# Designing a minibinder against a DUF461 copper-binding protein

This site asks a helical binder to cover a surface of mixed chemistry. Methionines, prolines and a leucine offer hydrophobic contact, but they lie among histidines, charged side chains and exposed backbone groups that need polar partners if water is displaced. The target is a copper-binding protein with a DUF461 domain, and the binder is a 90-residue miniprotein.

Target sequence: MKKILALCAFSSFIFANNIVVNDPYVRQTPPNVKSTAFFLELTNKSNNDIALIKAESSLSDTTEIHDHVMDNGKKMMMQIPQITIKANSSTTLKPGGKHIMVLNLNQNITEDTKADLTLYFDDNSTIVIKDIHSKNIMK

Starting binder: MSLIEAIEELLDILEEMIEAEDAMEFFEKNEQRMIELLAEINEKIDSKTVMYLLAYIMDVAEDDDADDEDFVSMAQNLYDALEKIKKENQ

In silico complex, binder last:
């Protein structure tokens, strides 16, 4: 009698995030300024559009997603509900564009400041970025 | 200085910036004073709107691609918002 050996392969599933974060930093603040922003690059390695829908920061309880948008021929900075990263492409968060705003700071952001940022995406994934450095980017 | 005095000084600066031949150059010369005035206003009225205006100034200042129209638009947007704040606090 031939024994049929059923080989049940238990594969370890390694879940990789579809979004890669590059070059994160937080703006250093002038004296008595209570708002700052995070800037970074988001690269979508997947074949589906993915949206950043929420952010949280170690710097404050109040974090918002912002952009500069054209409204009736006039550029305006405003809160937006999400940032879409198109399939197989990158979106840059930079001064004058999309950014993660932090409000109600209780201390200045100095050259010694390190911050954590948590990003939430519409695919139910989460990315935690630790020890983000600050930059003095005022011209 | 008083809240209204700080707002009025900043409105004067913004009006001059809007009318400047080179708004970017005007801003570079006046940036520090504009930020100081907005920060003082924010201390007096702890306003989310004023925090947004501070963030907006810094964001345009740091934008490598900003042109003169961007600086004029920023100045106009700040002016309009501060006029509203002034009326609400008189």
């Amino acid at each position: 009698m031939k024994k049929i050996l059923a080989l049940c392969a238990f594969s370890s599933f390694i879940f990789a995030n579809n979004i890669v974060v590059n070059d994160p930093y937080v703006r250093q603040t002038p004296p008595n300024v209570k708002s700052t922003a995070f800037f970074l690059e988001l690269t979508n390695k997947s074949n589906n559009d993915i949206a950043l829908i929420k952010a949280e920061s170690s710097l404050s309880d109040t974090t918002e997603i912002h952009d500069h948008v054209m409204d009736n021929g006039k550029k305006m900075m405003m809160q937006i509900p999400q940032i879409t990263i198109k399939a197989n492409s990158s979106t840059t968060l930079k001064p004058g564009g999309k950014h993660i705003m932090v409000l109600n700071l209780n201390q200045n952001i100095t050259e010694d400041t390190k911050a954590d940022l948590t990003l939430y995406f519409d695919d139910n994934s989460t990315i935690v970025i630790k020890d983000i450095h600050s930059k003095n980017i005022m011209k | 200085m008083s809240l209204i005095e700080a707002i009025e000084e900043l409105l004067d600066i913004l009006e001059e910036m809007i009318e400047a031949e080179d708004a970017m150059e005007f801003f570079e010369k006046n940036e520090q004073r504009m930020i100081e005035l907005l920060a003082e206003i924010n201390e007096k009225i702890d306003s989310k709107t004023v925090m947004y205006l501070l963030a907006y100034i810094m964001d345009v200042a740091e934008d490598d691609d900003a042109d003169d129209e961007d600086f004029v638009s920023m100045a106009q947007n700040l002016y309009d918002a501060l006029e509203k704040i002034k009326k609400e606090n008189q």

All structures and binding effects here are model predictions, and experiments could show otherwise. Each trial makes its swaps in the parent, the best design so far, and is judged against it.

## 1. M51Q + S73D

Binder M51, in helix 3, packs against target K34, L103 and N104, and its backbone hydrogen-bonds to target S35. Binder S73, in helix 4, only grazes target K74 and K75.

Predicted binding is improved, and this design becomes the parent. Q51 keeps the S35 bond and adds hydrogen bonds to the side chain and backbone of target N104. D73 rests against target K74 and bonds to the K75 backbone. Both swaps supply polar partners for polar groups, a plausible benefit, though their shares cannot be separated.

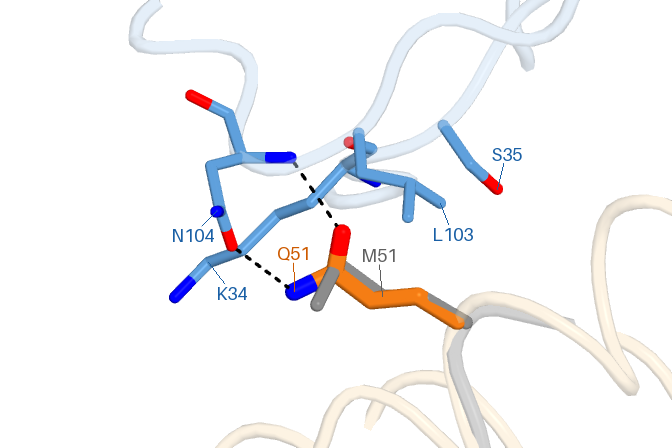
M51Q beside target K34, S35, L103 and N104, with the old side chain gray, the new one orange and target residues blue. Here and below, any dashes link polar atoms that lie close in one sampled model; the text counts only contacts that most of the models share.

## 2. Y52R + A55V

Both positions lie in helix 3. Binder Y52 hydrogen-bonds to target E64 and touches H66 and L103, while binder A55 touches target M101.

The result is expected to be a stronger binder, so both swaps are carried forward. R52 forms a salt bridge with target E64 and lies along M101 and L103. V55 reaches target S35 and T36 as well as M101, and binder D59 gains a hydrogen bond to target H99. Charge pairing, fuller packing or both could account for the gain.

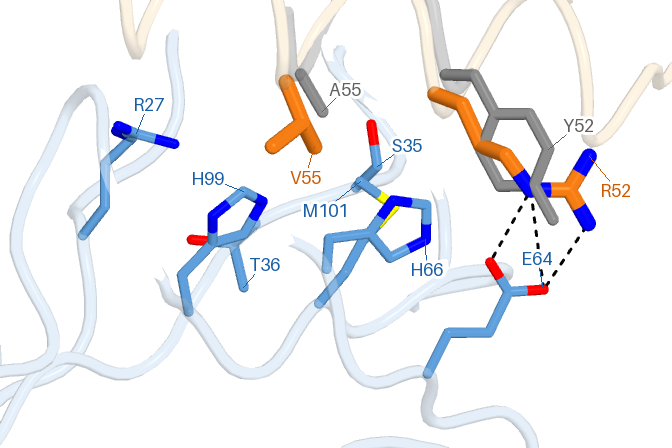
Y52R + A55V among target residues including S35, T36, E64, H66 and M101.

## 3. Q51K + D73N

Binder Q51 touches target K34, S35 and L103 and hydrogen-bonds to S35 and N104. Binder D73 holds the target K75 backbone.

Predicted binding is essentially unchanged, and the parent stays. K51 loses the N104 hydrogen bonds but still packs there, and N73 keeps the backbone bond. Binder K48 picks up a salt bridge with target E64, which may offset any loss.

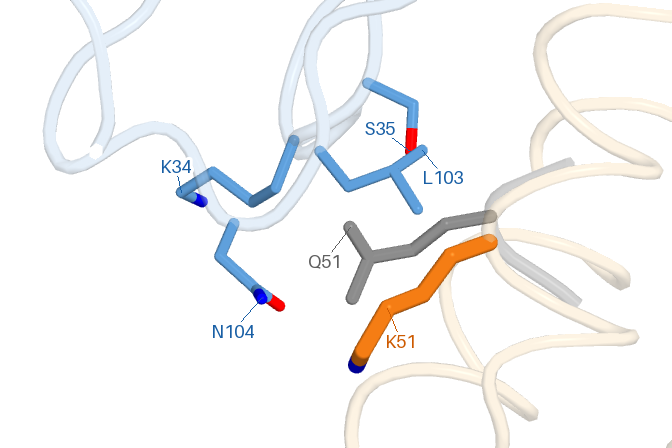
Q51K with target K34, S35, L103 and N104.

## 4. Q51M + D59N

Position 51 returns to methionine in place of the glutamine bonded to target N104. Binder D59, in helix 3, forms a salt bridge with target R27, hydrogen-bonds to H68, H99 and the G96 backbone, and touches P95.

The pair leaves predicted binding about level and is not kept. M51 packs on target N104 without bonding to it, while N59 hydrogen-bonds to target R27, H68 and H99. A neutral amide apparently serves this polar cluster adequately.

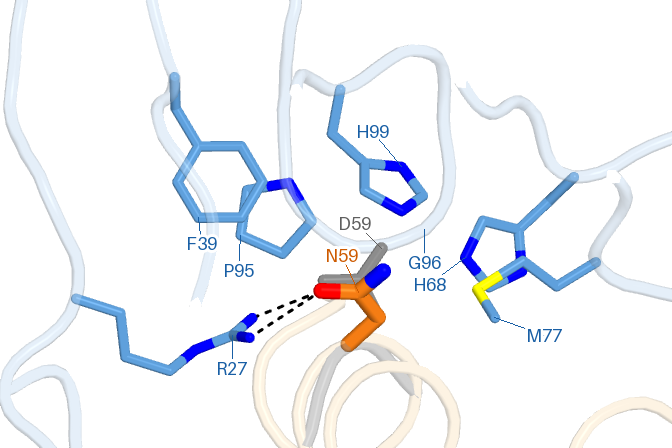
D59N among target residues including R27, H68, P95, G96 and H99.

## 5. K48W + D59N

Binder K48, in helix 3, lies against target L103. Its swap accompanies the same replacement of D59, the charged partner of target R27.

Predicted binding is effectively unchanged, so the parent stands. W48 spreads over target T62, L103 and N104 and hydrogen-bonds to N104, while N59 again bonds to the arginine and both histidines. The added surface either contributes little or balances a cost at 59.

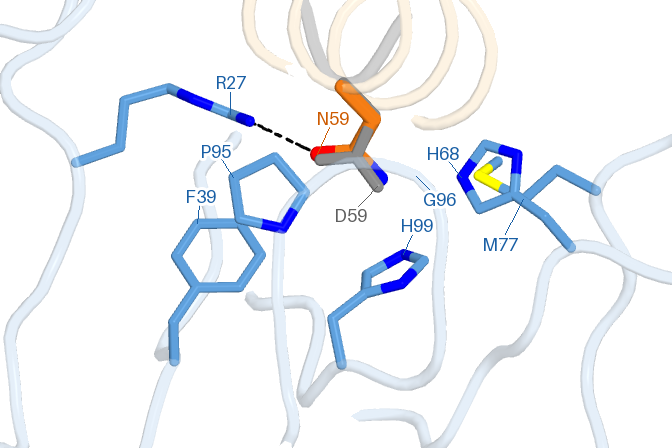
D59N with nearby target residues, including R27, F39, H68 and H99.

## 6. E62A + D73E

Binder E62, late in helix 3, forms a salt bridge with target R27, touches P95, I137 and M138, and bonds to the M138 backbone. Binder D73 sits against target K74 and the K75 backbone.

This variant is expected to bind about as well as the parent and is set aside. A62 retains only the P95 and I137 contacts. E73 keeps the backbone bond, and binder D80 gains a salt bridge with target K74. The polar contacts at 62 look dispensable, perhaps because D59 still pairs with target R27.

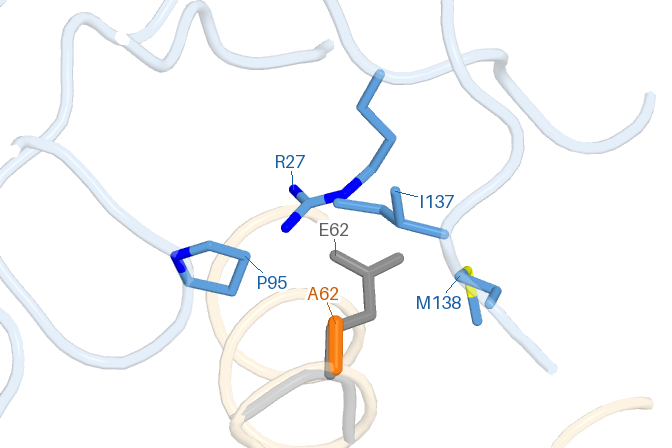
E62A beside target R27, P95, I137 and M138.

## 7. N42Y + D63W

Binder N42, in helix 2, scarcely reaches target K34. Binder D63, in the loop after helix 3, touches target G96.

Predicted binding is reduced, and both swaps are dropped. Y42 packs against target K34 and bonds to N104, while W63 contacts target H68, K75, P95 and G96. However, binder Q51, R52 and Y56 lose their packing on target K34, L103 and H68, respectively. One or both rings may disturb how helix 3 sits, outweighing the new contacts.

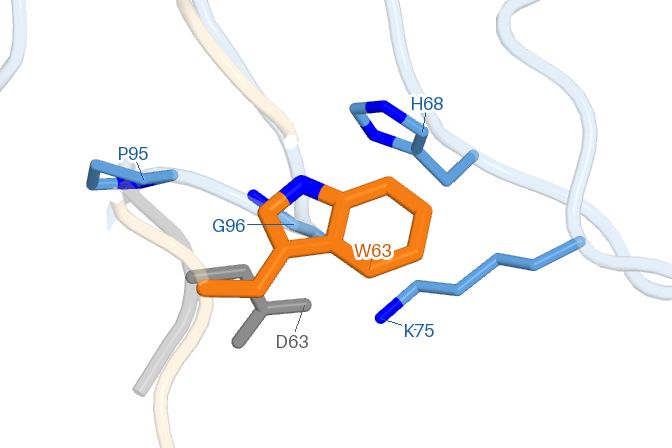
D63W with target H68, K75, P95 and G96.

## 8. R52Y + D59N

Binder R52 pairs with target E64 and lies over M101 and L103. Binder D59 pairs with target R27.

With both charges removed, predicted binding is still about the same, and the parent remains. Y52 hydrogen-bonds to target E64 and packs on H66, M101 and L103, while binder K48 takes up the E64 salt bridge. N59 keeps its bonds to the arginine and histidines. This hints that V55 matters in trial 2, although it is never tested alone.

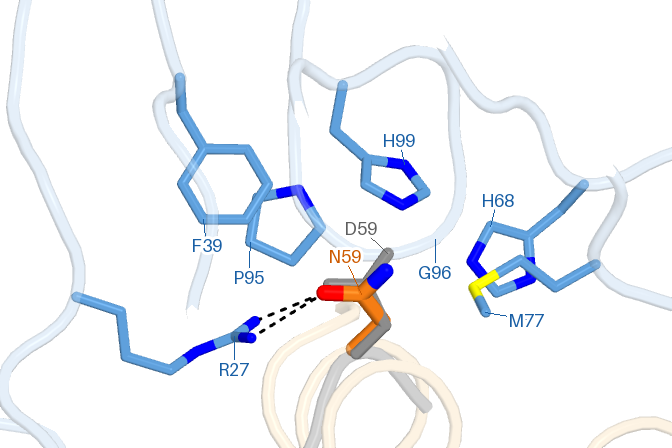
D59N shown against target residues including R27, H68, M77, P95 and H99.

## 9. M58L + D63S

Binder M58, in helix 3, packs against target R27, P30 and M138. Binder D63 contacts target G96.

No clear change in predicted binding follows, and neither swap is retained. L58 keeps R27 and P30 but no longer reaches M138. S63 makes only glancing contact, and the backbone of binder D59 bonds to that of target G96. Leucine seems to cover enough of this patch, and the loop appears to need little from its side chain at 63.

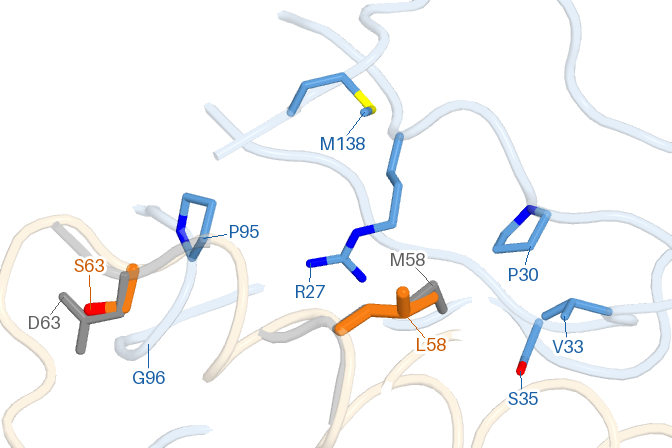
M58L + D63S near target residues including R27, P30, P95, G96 and M138.

## 10. D70E + D73N

In helix 4, binder D70 forms a salt bridge with target K75, and binder D73 bonds to that lysine's backbone.

The design is expected to be neither a stronger nor a weaker binder, so the parent holds. E70 preserves the salt bridge and N73 the backbone bond. The flexible lysine can probably accommodate either length of acid, and a backbone hydrogen bond needs no charge.

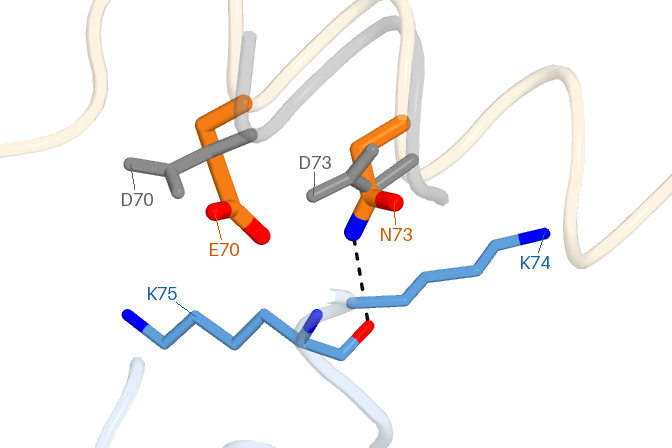
D70E + D73N beside target K74 and K75.

## 11. I35F + E62D

Binder I35, in helix 2, rests on target P30. Binder E62 bridges to target R27 and bonds to the M138 backbone.

This combination is expected to be a weaker binder and is discarded. F35 has no stable target contact. D62 keeps the salt bridge and most packing but loses the backbone bond. Since A62 gives up more without evident cost, suspicion falls on F35, though aspartate's poor helix-forming tendency could also contribute.

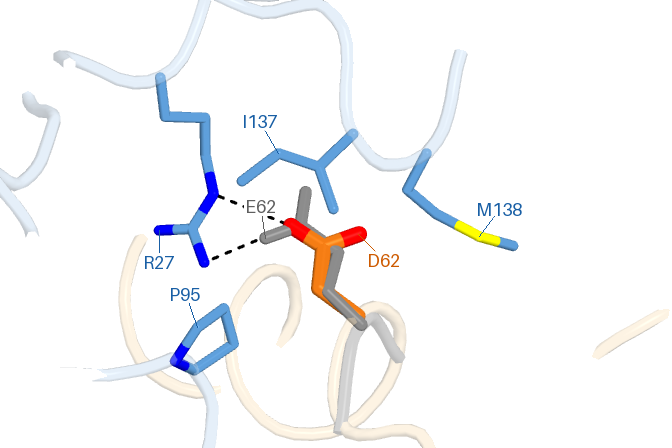
E62D with target R27, P95, I137 and M138.

## 12. D46N + E62T

Binder D46, in the loop before helix 3, only brushes target N104. Binder E62 makes its polar contacts with target R27 and M138.

Predicted binding stays near that of the parent, which is retained. N46 remains marginal. T62 packs on target P95, I137 and M138 without a salt bridge or hydrogen bond, again suggesting that 62 need not be charged.

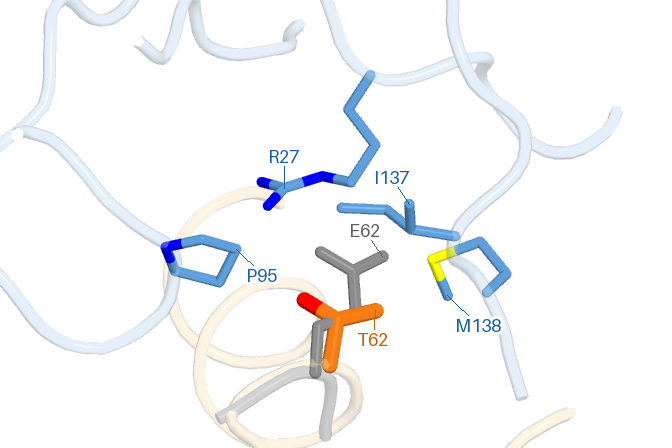
E62T next to target R27, P95, I137 and M138.

## 13. E43S + Q76F

Binder E43, in helix 2, barely reaches target N32, and binder Q76, in helix 4, skims target K74.

These swaps leave predicted binding roughly unchanged and are not adopted. S43 makes no lasting contact, and F76 still only skims the lysine. Both positions are probably too peripheral to matter much.

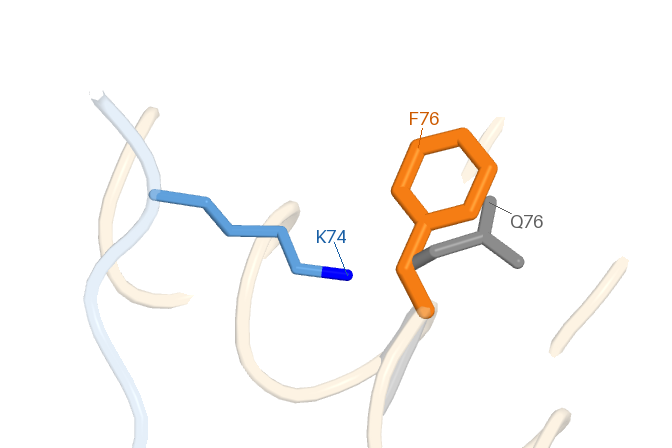
Q76F near target K74.

## 14. Q51Y + D73Y

Binder Q51 hydrogen-bonds to the side chain and backbone of target N104, and binder D73 to the backbone of target K75.

Predicted binding is sharply reduced, and the parent is kept. Y51 retains its packing and its bonds to target S35 and the N104 side chain, but loses the N104 backbone. Y73 lies across target K74, K75 and M76 with no hydrogen bond. Poorly accommodated bulk is possible at either site, but the contacts do not explain so large a drop.

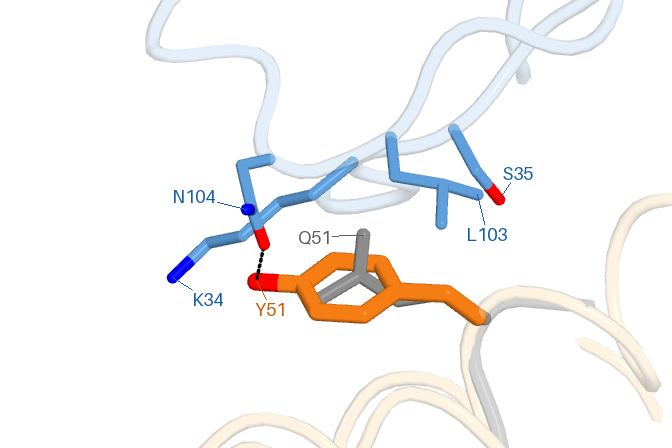
Q51Y among target K34, S35, L103 and N104.

## 15. D73A + Q76W

Binder D73 touches target K74 and bonds to the K75 backbone, while binder Q76 lies just within reach of K74.

Predicted binding is about unchanged, and the parent carries on. A73 keeps only the packing, and W76 hardly engages the target. The backbone bond thus appears optional, so its loss alone is unlikely to explain trial 14.

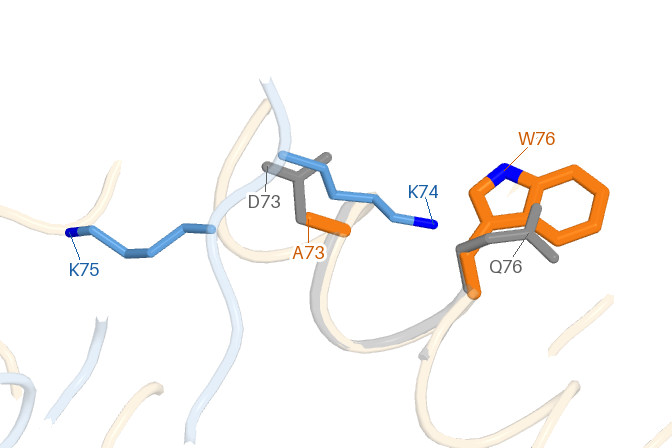
D73A + Q76W alongside target K74 and K75.

## 16. E31L + Y56F

Binder E31, in helix 2, touches target M138. Binder Y56, in helix 3, packs against target H68 and M77.

The variant is expected to bind much like the parent and does not replace it. L31 keeps the M138 contact, and F56 keeps the tyrosine's partners while adding target M76. The ring probably does the work at 56, with little need for a hydroxyl.

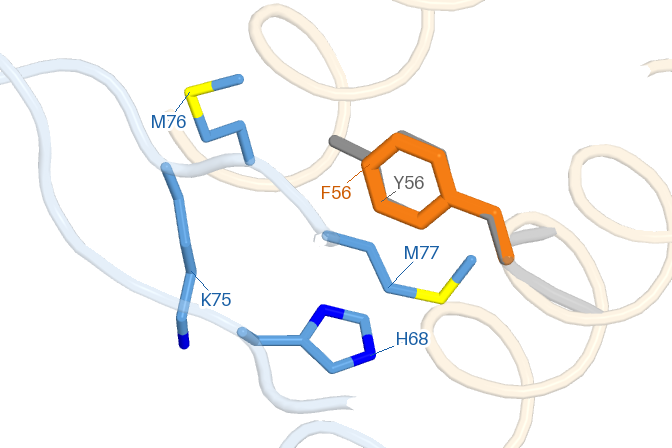
Y56F with target H68, K75, M76 and M77.

## 17. L54M + D59F

Binder L54, in helix 3, packs on target V33. Binder D59 ties together target R27, H68, H99 and the G96 backbone.

The result is expected to be a much weaker binder and is not kept. M54 still touches V33. F59 packs against target R27, A37, F39 and P95 but makes none of the polar bonds. Given the tolerance for asparagine, the likely cause is a bulky ring that leaves polar groups unpaired, although M54 is not tested separately.

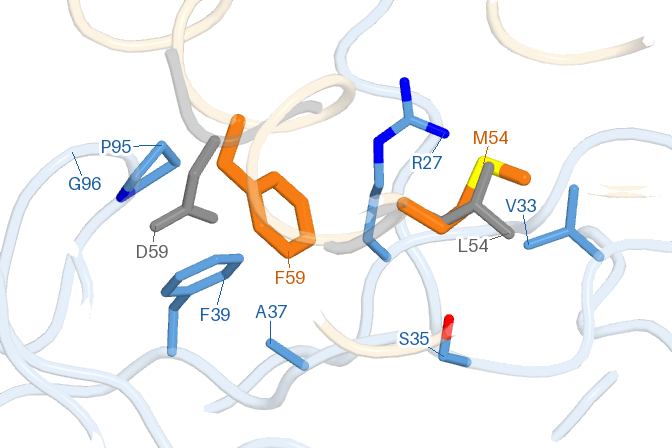
L54M + D59F among target residues including R27, V33, A37, F39 and P95.

## The best design and what the target wants

The best design comes from trial 2 and carries M51Q + Y52R + A55V + S73D. Its interface is modelled with confidence, and predicted binding is greatly improved over the start.

Final binder: MSLIEAIEELLDILEEMIEAEDAMEFFEKNEQRMIELLAEINEKIDSKTVQRLLVYIMDVAEDDDADDEDFVDMAQNLYDALEKIKKENQ

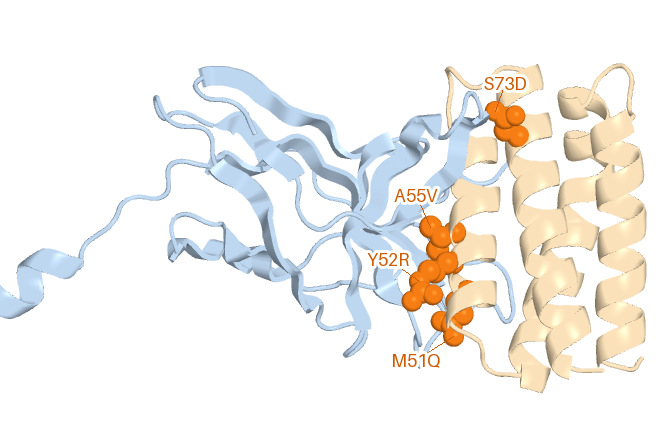
The final complex, with the target pale blue, the binder pale orange and side chains that differ from the start as orange spheres.

The predictions favor an interface carried by binder helix 3, though paired swaps make each preference an inference. Position 59 appears to need a small hydrogen-bonding side chain, aspartate or asparagine, facing target R27, H68 and H99. Around it, the models favor valine at 55 against target M101, an aromatic ring at 56 against H68 and M77, and methionine or leucine at 58 against P30. Glutamine at 51 suits target N104, with methionine and lysine tolerated, and either arginine or tyrosine at 52 can engage target E64.

Helix 4 meets target K74 and K75 with an acid at binder position 70 and a small or flexible side chain at 73. Isoleucine at binder 35 is worth keeping against target P30, while 62 accepts alanine or threonine.

The main thing to avoid is aromatic bulk in place of smaller or flexible contact residues. Every predicted loss involves a new ring, at binder 35, at 59, at 42 with 63, or at 51 with 73. Rings at 48 and 76 are tolerated but bring no predicted gain.